User: The target is ribosomal RNA large subunit methyltransferase H from Seleniivibrio.

Target sequence: MLIKIVMASKIKEPEIKALVDRYIKMSNGFMPVSVEVDKNRQGAQQKGLLVGMDPKGTKFTSESFAAWLNKRVETYGDITFYIGEAEGLPADVRASAKEFISLSEMTMAHRVSLLVLAEQVYRALTIINGHPYHK

Starting antibody Fv: VH: EVQLVESGGDLVKPGGSLKLSCAASGFYFSVLSMSWVRQTPDKRLEWVATIDSDGSDTYYPDSVKGRFTISRDNAKNTLYLQMSSLKSEDSAMYYCARIGPLNRRNFDYWGQGTLVTVSA VL: DIVMTQSPSSLTVTAGEKVTMSCTSSQSLYDSKKDRNVLTWYQQKPGQPPKVLIYWASTRESGVPDRFTGSGSGTDFTLTISSVQAEDLAVYYCQNLINGRATFGGGTKLELK

The two are predicted to dock like this:
């Protein structure tokens, strides 16, 4: 069982990377979570559930995202969230993804989307497991 | 603390109906799947029904399918079991049970149970 | 549905002894998508609901003493208590849960002399 966040391109800002790494480390207290760069453009070939990050995708509250995440972990075991570039998701990823979700109706830089997604995955895991964090 | 408190168990005649309730607290009820599990007088455990977190999927064994309906009200943190066409073999202690998160595939918290007796 | 068979139906032992009980399933409980054996052991003391001891065949639940060990894979599973204590008097059940459907074994009752 693994939650994977796949980026089309690398994050260069060390402060953003440090915060993302902190949320990933804390999330690993509940289950395996990792961040990768799709260097070989093989993002459409992910095991388990492939989820495209898209402003027009399904929207959630914190609790409904936690419910959604728990159900998909149970069904698929492995979940990949794919964050595209400024142009959006690669065509093969969009064609292969079974679900699309949205962090916000507002457009965000992909480095900010990564940080937000990493924090929201951690928040969802705390809700699922009853760990104090979400208020 | 996770707490599950069942109510509604009673003595009923064969063919009768009964609705059980389970009040949940101490966790985000709307996030987890829930089940009813019964224990018969011979101490055998039998799963009775499962409902997913938003109520969209339900599951029943053949022994109760068509007679029992599991439901939930996430706004009230309450799980229900509507039982109809009751038989003597339905006599049991009925437990409200929470399905463990992140693919645990078990019942990680149970209530104390509510007794259902079906007798002429 | 999967049939779960436990043996023996009861055991009487002396405190400090090693106890072994078995659970077999009519089908493999190995879930290849998750790389897990979907088998849980419960302890039920008199007047109480069941409590999880072991999940995924061999992972101890938090707070469960080290003397409880789950082992096995596929269709054959074992619960071992390395040195039985007085507080271990209970009925032990194995269980699977697949696609929202659960099946329990018939239980093994542990008694002390």
């Amino acid at each position: 069982m693994l939650i994977k966040i796949v980026m089309a391109s690398k994050i260069k800002e060390p402060e953003i990377k440090a915060l993302v790494d902190r949320y990933i480390k804390m999330s690993n207290g509940f289950m395996p979570v990792s961040v990768e760069v799709d260097k070989n453009r093989q993002g459409a070939q992910q095991k388990g559930l492939l989820v495209g990050m898209d402003p027009k995708g399904t929207k959630f509250t914190s609790e409904s995202f936690a419910a959604w995440l728990n159900k998909r972990v149970e069904t698929y075991g492995d979940i990949t969230f794919y964050i595209g570039e400024a142009e959006g998701l690669p065509a093969d990823v969009r064609a292969s993804a079974k679900e699309f979700i949205s962090l916000s109706e507002m457009t965000m830089a992909h480095r900010v989307s990564l940080l937000v997604l990493a924090e929201q995955v951690y928040r969802a895991l705390t809700i699922i497991n009853g760990h104090p964090y979400h208020k | 603390e996770v707490q599950l408190v069942e109510s509604g168990g009673d003595l009923v005649k064969p063919g009768g109906s009964l609705k059980l309730s389970c009040a949940a607290s101490g966790f985000y009820f709307s996030v987890l799947s829930m089940s009813w599990v019964r224990q018969t007088p011979d101490k055998r455990l039998e799963w009775v029904a499962t409902i997913d977190s938003d109520g969209s999927d339900t599951y029943y064994p053949d022994s109760v399918k068509g007679r029992f309906t599991i439901s939930r009200d996430n706004a009230k943190n309450t799980l229900y079991l509507q039982m109809s066409s009751l038989k003597s073999e339905d006599s049991a202690m009925y437990y409200c049970a929470r399905i463990g998160p992140l693919n645990r595939r078990n019942f990680d918290y149970w209530g104390q149970g509510t007794l259902v007796t079906v007798s002429a | 549905d999967i049939v779960m068979t436990q043996s023996p139906s009861s055991l009487t032992v002396t405190a400090g002894e090693k106890v072994t009980m078995s659970c077999t399933s009519s089908q493999s409980l190995y879930d290849s998508k998750k790389d897990r054996n979907v088998l849980t052991w419960y302890q039920q003391k008199p007047g109480q609901p069941p409590k999880v001891l072991i999940y995924w065949a061999s992972t101890r639940e938090s707070g469960v003493p080290d003397r409880f060990t789950g082992s096995g894979s596929g269709t054959d599973f074992t619960l071992t208590i390395s040195s039985v204590q007085a507080e271990d008097l209970a009925v032990y059940y194995c269980q699977n849960l697949i696609n929202g459907r659960a099946t329990f074994g018939g239980g093994t009752k542990l008694e002390l002399k």

Reply: Every structure and binding outcome discussed here is a computational prediction, not a measurement.

User: Numbering sequentially along each chain, is VH serine 53 to isoleucine better, worse or the same for binding?

Reply: Worse, by prediction, so the start remains the reference. Ser53 only grazes target Ala67, whereas isoleucine rests against it. Nearby, VH Val31 trades target Ile128 for Ile127 and gains a backbone hydrogen bond to target Asn70. These contacts do not clearly explain the decline.

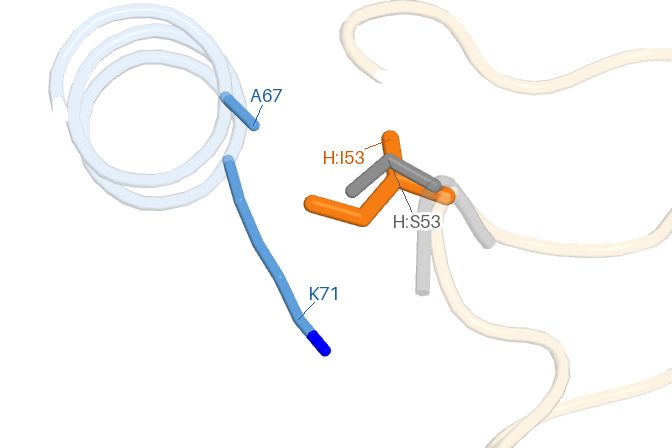
VH serine 53 to isoleucine near target Ala67 and Lys71, with the old side chain gray, the new one orange and target residues blue. Here and below, any dashes link polar atoms that lie close in one sampled model; only those that persist from model to model count as bonds in the text.

User: Would a variant with VH valine 31 to asparagine, leucine 32 to tyrosine and leucine 102 to threonine be preferred?

Reply: No, the reference is predicted to bind far better. There, VH Val31 touches target Ala66, Ala67 and Ile128, while VH Leu102 meets target Met31, Leu125 and Ile128. The variant cannot be placed reliably. More polar side chains may suit these hydrophobic surfaces poorly, though no single substitution can be blamed.

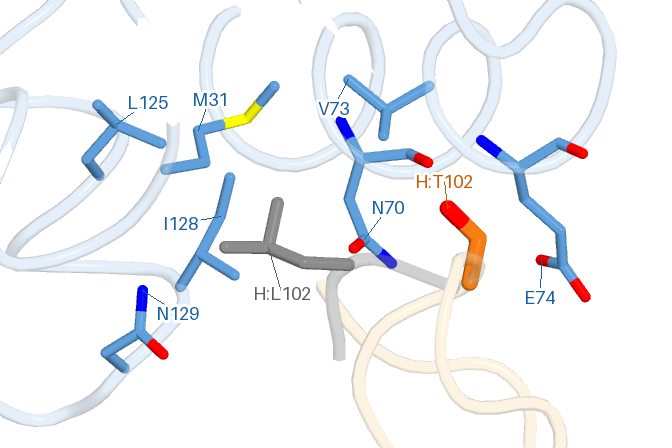
VH leucine 102 to threonine, overlaid on the reference pose, near target Met31, Leu125 and Ile128.

User: Briefly: VH asparagine 103 to glycine and binding?

Reply: It improves predicted binding and becomes the reference. Asn103, in CDR-H3, lies against target Met1 and Glu74. Glycine hardly reaches Glu74, but VL Lys34 gains contact with it. Removing the side chain may let the neighboring loops settle more favorably.

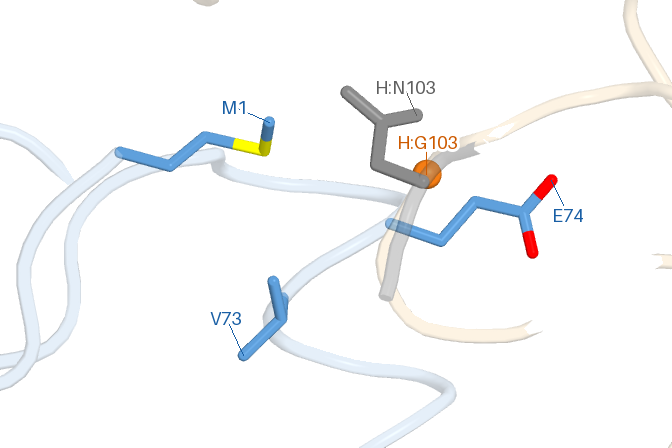
VH asparagine 103 to glycine beside target Met1, Val73 and Glu74.

User: Tag VH leucine 102 to phenylalanine as better, worse or a tie.

Reply: Worse, as modelled. Both residues contact target Met31, Val73, Leu125 and Ile128 and make a backbone hydrogen bond to Asn70. However, VH Val31 shifts from target Ile128 to Glu63 and Ile127, and VH Arg105 loses its hydrogen bond to the target Glu74 backbone. The larger ring may fit only by displacing its neighbors.

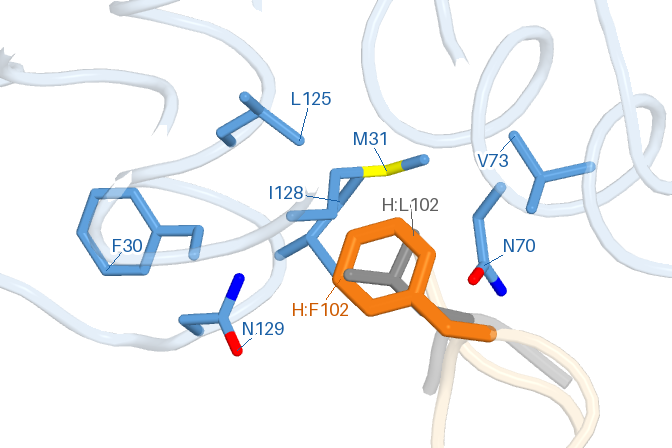
VH leucine 102 to phenylalanine among target Met31, Val73, Leu125 and Ile128.

User: Is VH leucine 32 to phenylalanine, aspartate 57 to glutamate and arginine 105 to serine a better, worse or equal combination?

Reply: Better in the predictions, and all three carry into the new reference. Phe32 sits against target Ile128, which leucine only skims. Glu57 gives up the salt bridge to target Lys71. Ser105 hydrogen-bonds to target Glu74, whose salt bridge passes from VH Arg105 to VL Lys34, and VL Lys33 reaches target Tyr76. Fuller packing or the rearranged charges could each contribute.

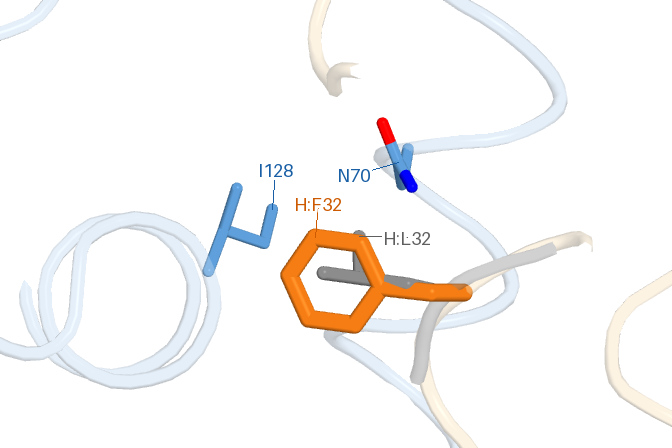
VH leucine 32 to phenylalanine beside target Asn70 and Ile128.

User: Would VH leucine 102 to glutamate be preferred for engaging the target?

Reply: No, the reference is expected to bind better. Leucine's close contacts with target Met31, Val73, Leu125 and Ile128 and its backbone hydrogen bond to Asn70 give way to glancing touches. A carboxylate is costly to pull out of water, which probably makes it a poor match for this hydrophobic patch.

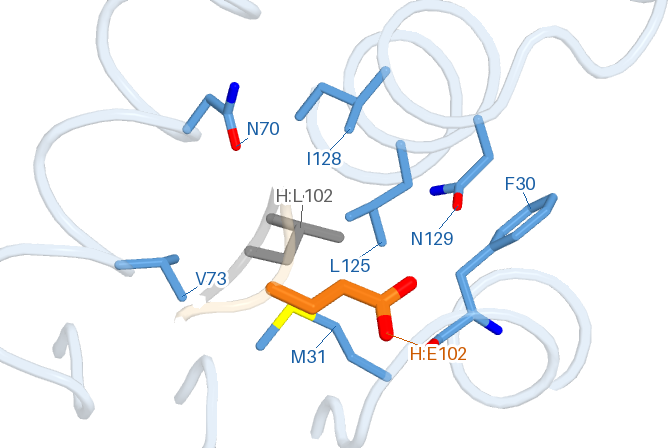
VH leucine 102 to glutamate near target Met31, Asn70, Leu125 and Ile128.

User: Briefly: VH valine 31 to leucine, phenylalanine 32 to leucine and leucine 102 to arginine?

Reply: They greatly impair predicted binding. In the reference, these positions cover target Ala66, Ala67 and the patch around Ile128. No dependable arrangement emerges for the variant, so its contacts are unknown. Charge at VH 102 is a plausible cause, but the other substitutions may matter too.

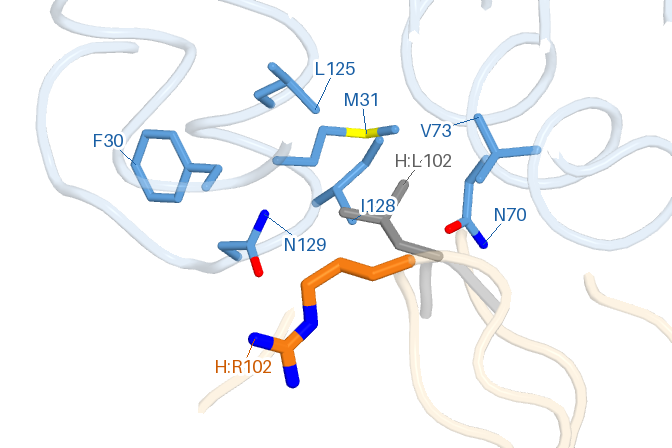
VH leucine 102 to arginine with target Met31, Val73, Leu125 and Ile128.

User: Better, worse or tie: VH phenylalanine 32 to isoleucine, aspartate 52 to glutamate and glycine 103 to glutamate?

Reply: Far worse, as computed. Ile32 scarcely reaches target Ile128, and Glu52 loses the salt bridge to target Lys71. Glu103 brings a negative charge beside target Glu74, which loses its hydrogen bond with VH Ser105 and salt bridge with VL Lys34. Repulsion may compound the other losses.

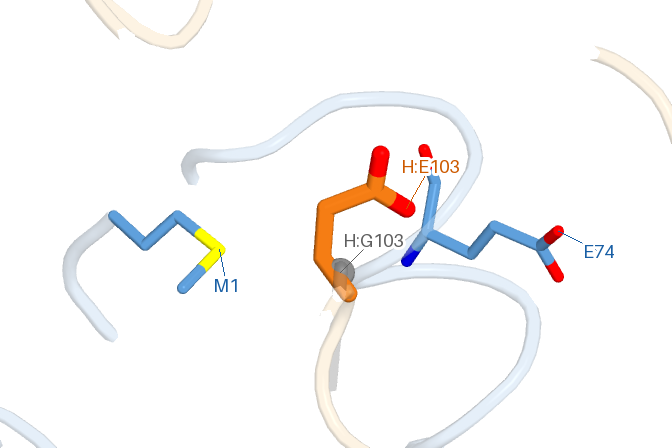
VH glycine 103 to glutamate beside target Met1 and Glu74.

User: Is VH serine 30 to isoleucine better, worse or the same as the reference?

Reply: About the same in predicted binding, so serine stays. Ser30 brushes target Glu63 and Ala67, while isoleucine leans on Glu63. A hydrocarbon against a charged residue may add contact without much benefit.

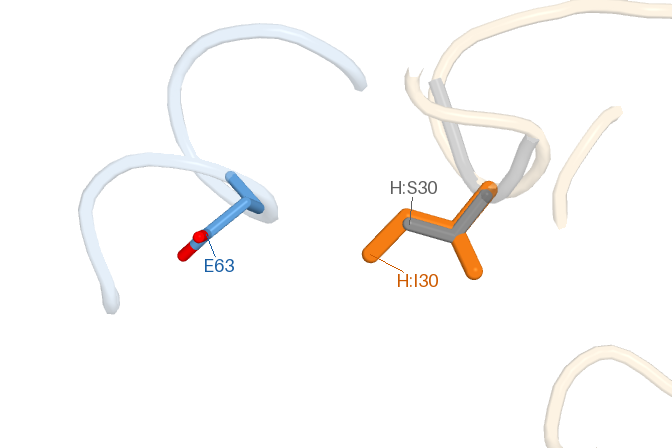
VH serine 30 to isoleucine beside target Glu63.

User: Would VH serine 30 to tyrosine, valine 31 to leucine and serine 105 to arginine be preferred?

Reply: No, the reference is modelled to bind far better. Tyr30 hydrogen-bonds to the target Glu63 backbone, and Leu31 adds target Ile127 and Ile128. But VH Phe32 loses Ile128, VH Tyr28 loses target Glu63 and His134, and Arg105 lacks serine's hydrogen bond to target Glu74. The enlarged CDR-H1 residues may crowd out existing contacts.

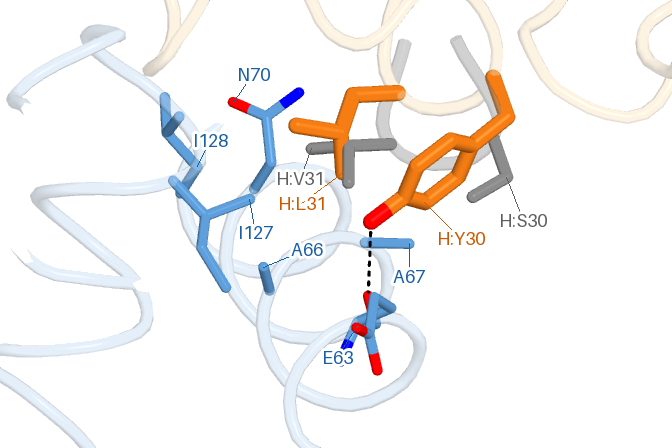
VH valine 31 to leucine and serine 30 to tyrosine near target Glu63, Ala66, Ala67 and Ile128.

User: Briefly: VH glutamate 57 to aspartate, with VL arginine 36 to lysine and asparagine 37 to glutamate?

Reply: Essentially no effect on predicted binding, and the reference stands. VH Asp57 regains the salt bridge to target Lys71, VL Lys36 meets target Met1 more closely than arginine, and VL 37 has no stable contact either way. The extra salt bridge may be worth little, or the substitutions may offset one another.

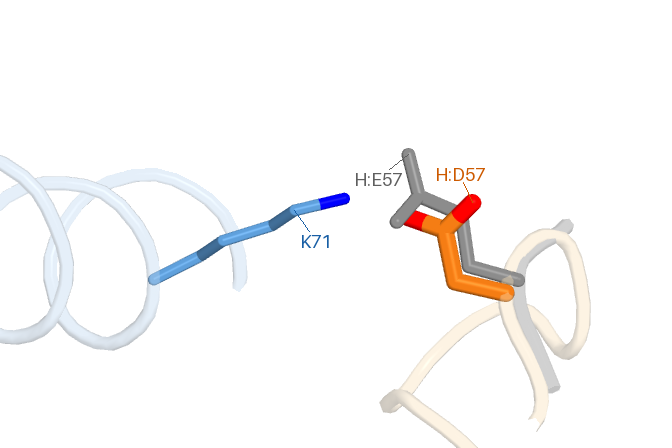
VH glutamate 57 to aspartate beside target Lys71.

User: How would you tag VH valine 31 to leucine and serine 105 to tyrosine, plus VL lysine 34 to glutamate?

Reply: Far worse, by prediction. VH Leu31 keeps target Ala66 and Ala67, but VH Tyr105 lies against target Glu74 without serine's hydrogen bond, and the charge reversal at VL 34 removes its salt bridge to Glu74. VH Tyr28, Phe32 and Asp52 also lose target His134, Ile128 and Lys71, respectively. New hydrogen bonds from CDR-H3 apparently cannot compensate.

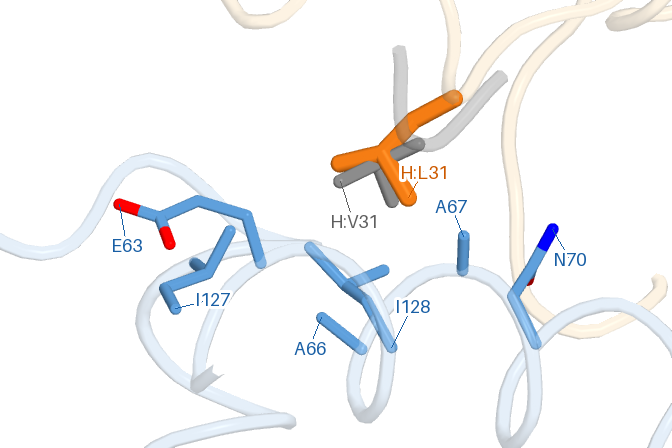
VH valine 31 to leucine near target Ala66, Ala67, Asn70 and Ile128.

User: Is VH glycine 103 to phenylalanine, with VL arginine 36 to phenylalanine and tryptophan 56 to methionine, better, worse or the same?

Reply: Worse in the model. Both new rings meet target Met1, while VL Met56 largely gives up tryptophan's contact there. Target Glu74 loses its hydrogen bond with VH Ser105 and its packing with VL Lys34, and VL Lys33 leaves target Tyr76. Added bulk around Met1 may disturb these neighbors.

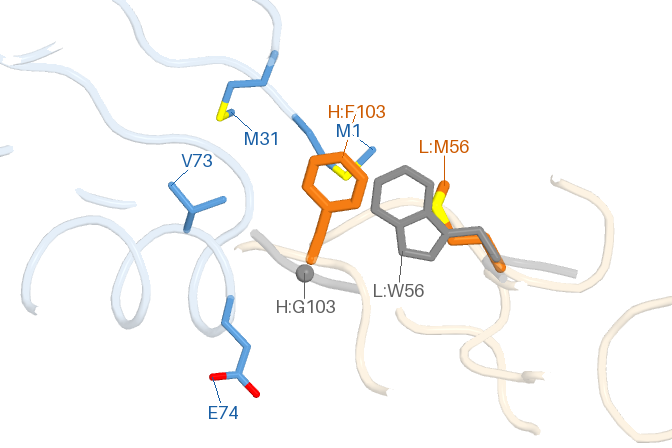
VH glycine 103 to phenylalanine and VL tryptophan 56 to methionine near target Met1 and Glu74.

User: Would VH phenylalanine 32 to leucine, glycine 103 to asparagine and serine 105 to asparagine be favored?

Reply: No, predicted binding is far better for the reference. Asn103 touches target Met1, Val73 and Glu74, but Leu32 only skims target Ile128 and Asn105 drops the hydrogen bond to Glu74. VL Lys33 and Lys34 also lose packing. This fits the earlier preference for glycine at VH 103, without isolating it.

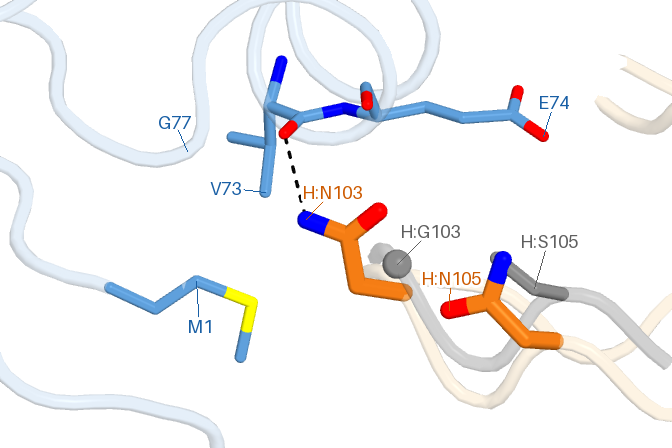
VH glycine 103 to asparagine and serine 105 to asparagine near target Met1, Val73 and Glu74.

User: Briefly: VH valine 31 to tyrosine and serine 53 to methionine, with VL arginine 36 to glutamate?

Reply: They sharply impair computed binding. VH Tyr31 reaches target Glu63 but loses Ala66 and the backbone hydrogen bond to Asn70. VH Met53 and VL Glu36 remain marginal. VH Tyr28 loses target His134 and VH Phe32 loses target Ile128, again suggesting crowding in CDR-H1.

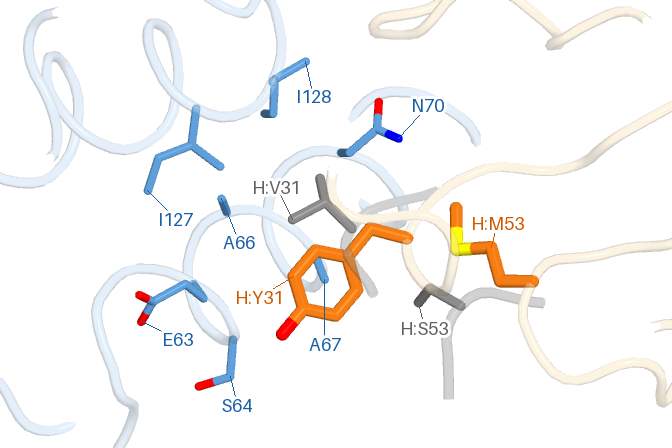
VH valine 31 to tyrosine and serine 53 to methionine near target Glu63, Ala66, Ala67 and Asn70.

User: Tag VH tyrosine 28 to histidine: better, worse or tie?

Reply: A predicted tie, so tyrosine stays. Histidine keeps target Glu63 and Ile127, loses His134 and adds a hydrogen bond to Glu63. The polar gain may balance the smaller ring's lost contact.

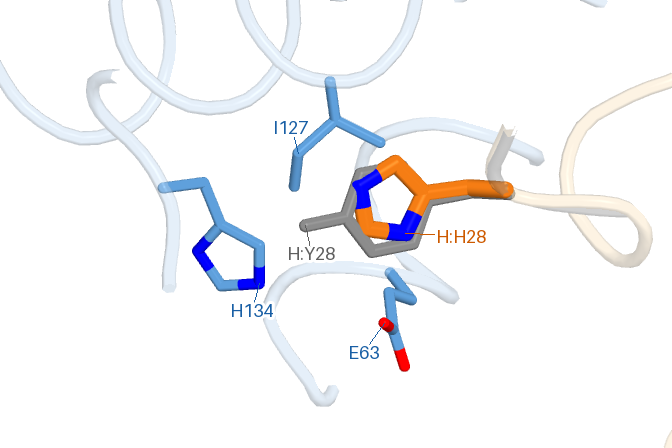
VH tyrosine 28 to histidine beside target Glu63, Ile127 and His134.

User: Which design is best overall?

Reply: The one carrying VH leucine 32 to phenylalanine, aspartate 57 to glutamate, asparagine 103 to glycine and arginine 105 to serine. It is predicted to bind far better than the start, with a confidently modelled interface.

Final sequence: VH: EVQLVESGGDLVKPGGSLKLSCAASGFYFSVFSMSWVRQTPDKRLEWVATIDSDGSETYYPDSVKGRFTISRDNAKNTLYLQMSSLKSEDSAMYYCARIGPLGRSNFDYWGQGTLVTVSA VL: DIVMTQSPSSLTVTAGEKVTMSCTSSQSLYDSKKDRNVLTWYQQKPGQPPKVLIYWASTRESGVPDRFTGSGSGTDFTLTISSVQAEDLAVYYCQNLINGRATFGGGTKLELK

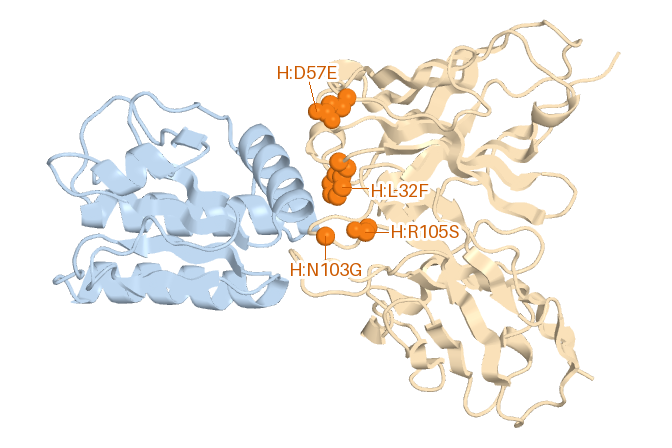
The whole final complex, with the target pale blue, the binder pale orange and side chains that differ from the start as orange spheres.

User: What does this target want from a binder?

Reply: The predictions favor closely fitted hydrophobic residues: VH Leu102 against target Met31, Val73, Leu125 and Ile128, VH Phe32 and Pro101 on target Ile128, and compact VH Val31 over target Ala66 and Ala67. Around target Glu74, they favor glycine at VH 103, alongside a small hydrogen-bonding VH Ser105 and a positive VL Lys34. The best design also pairs VH Asp52 with target Lys71 and VL Trp56 with target Met1, while VH 28 accepts tyrosine or histidine.

The predictions argue against charge or a larger ring at VH 102, side chains at VH 103 and isoleucine at VH 53. Replacing VH Val31 or Phe32, or reversing the charge of VL Lys34, also looks unfavorable, though that evidence comes only from combined substitutions.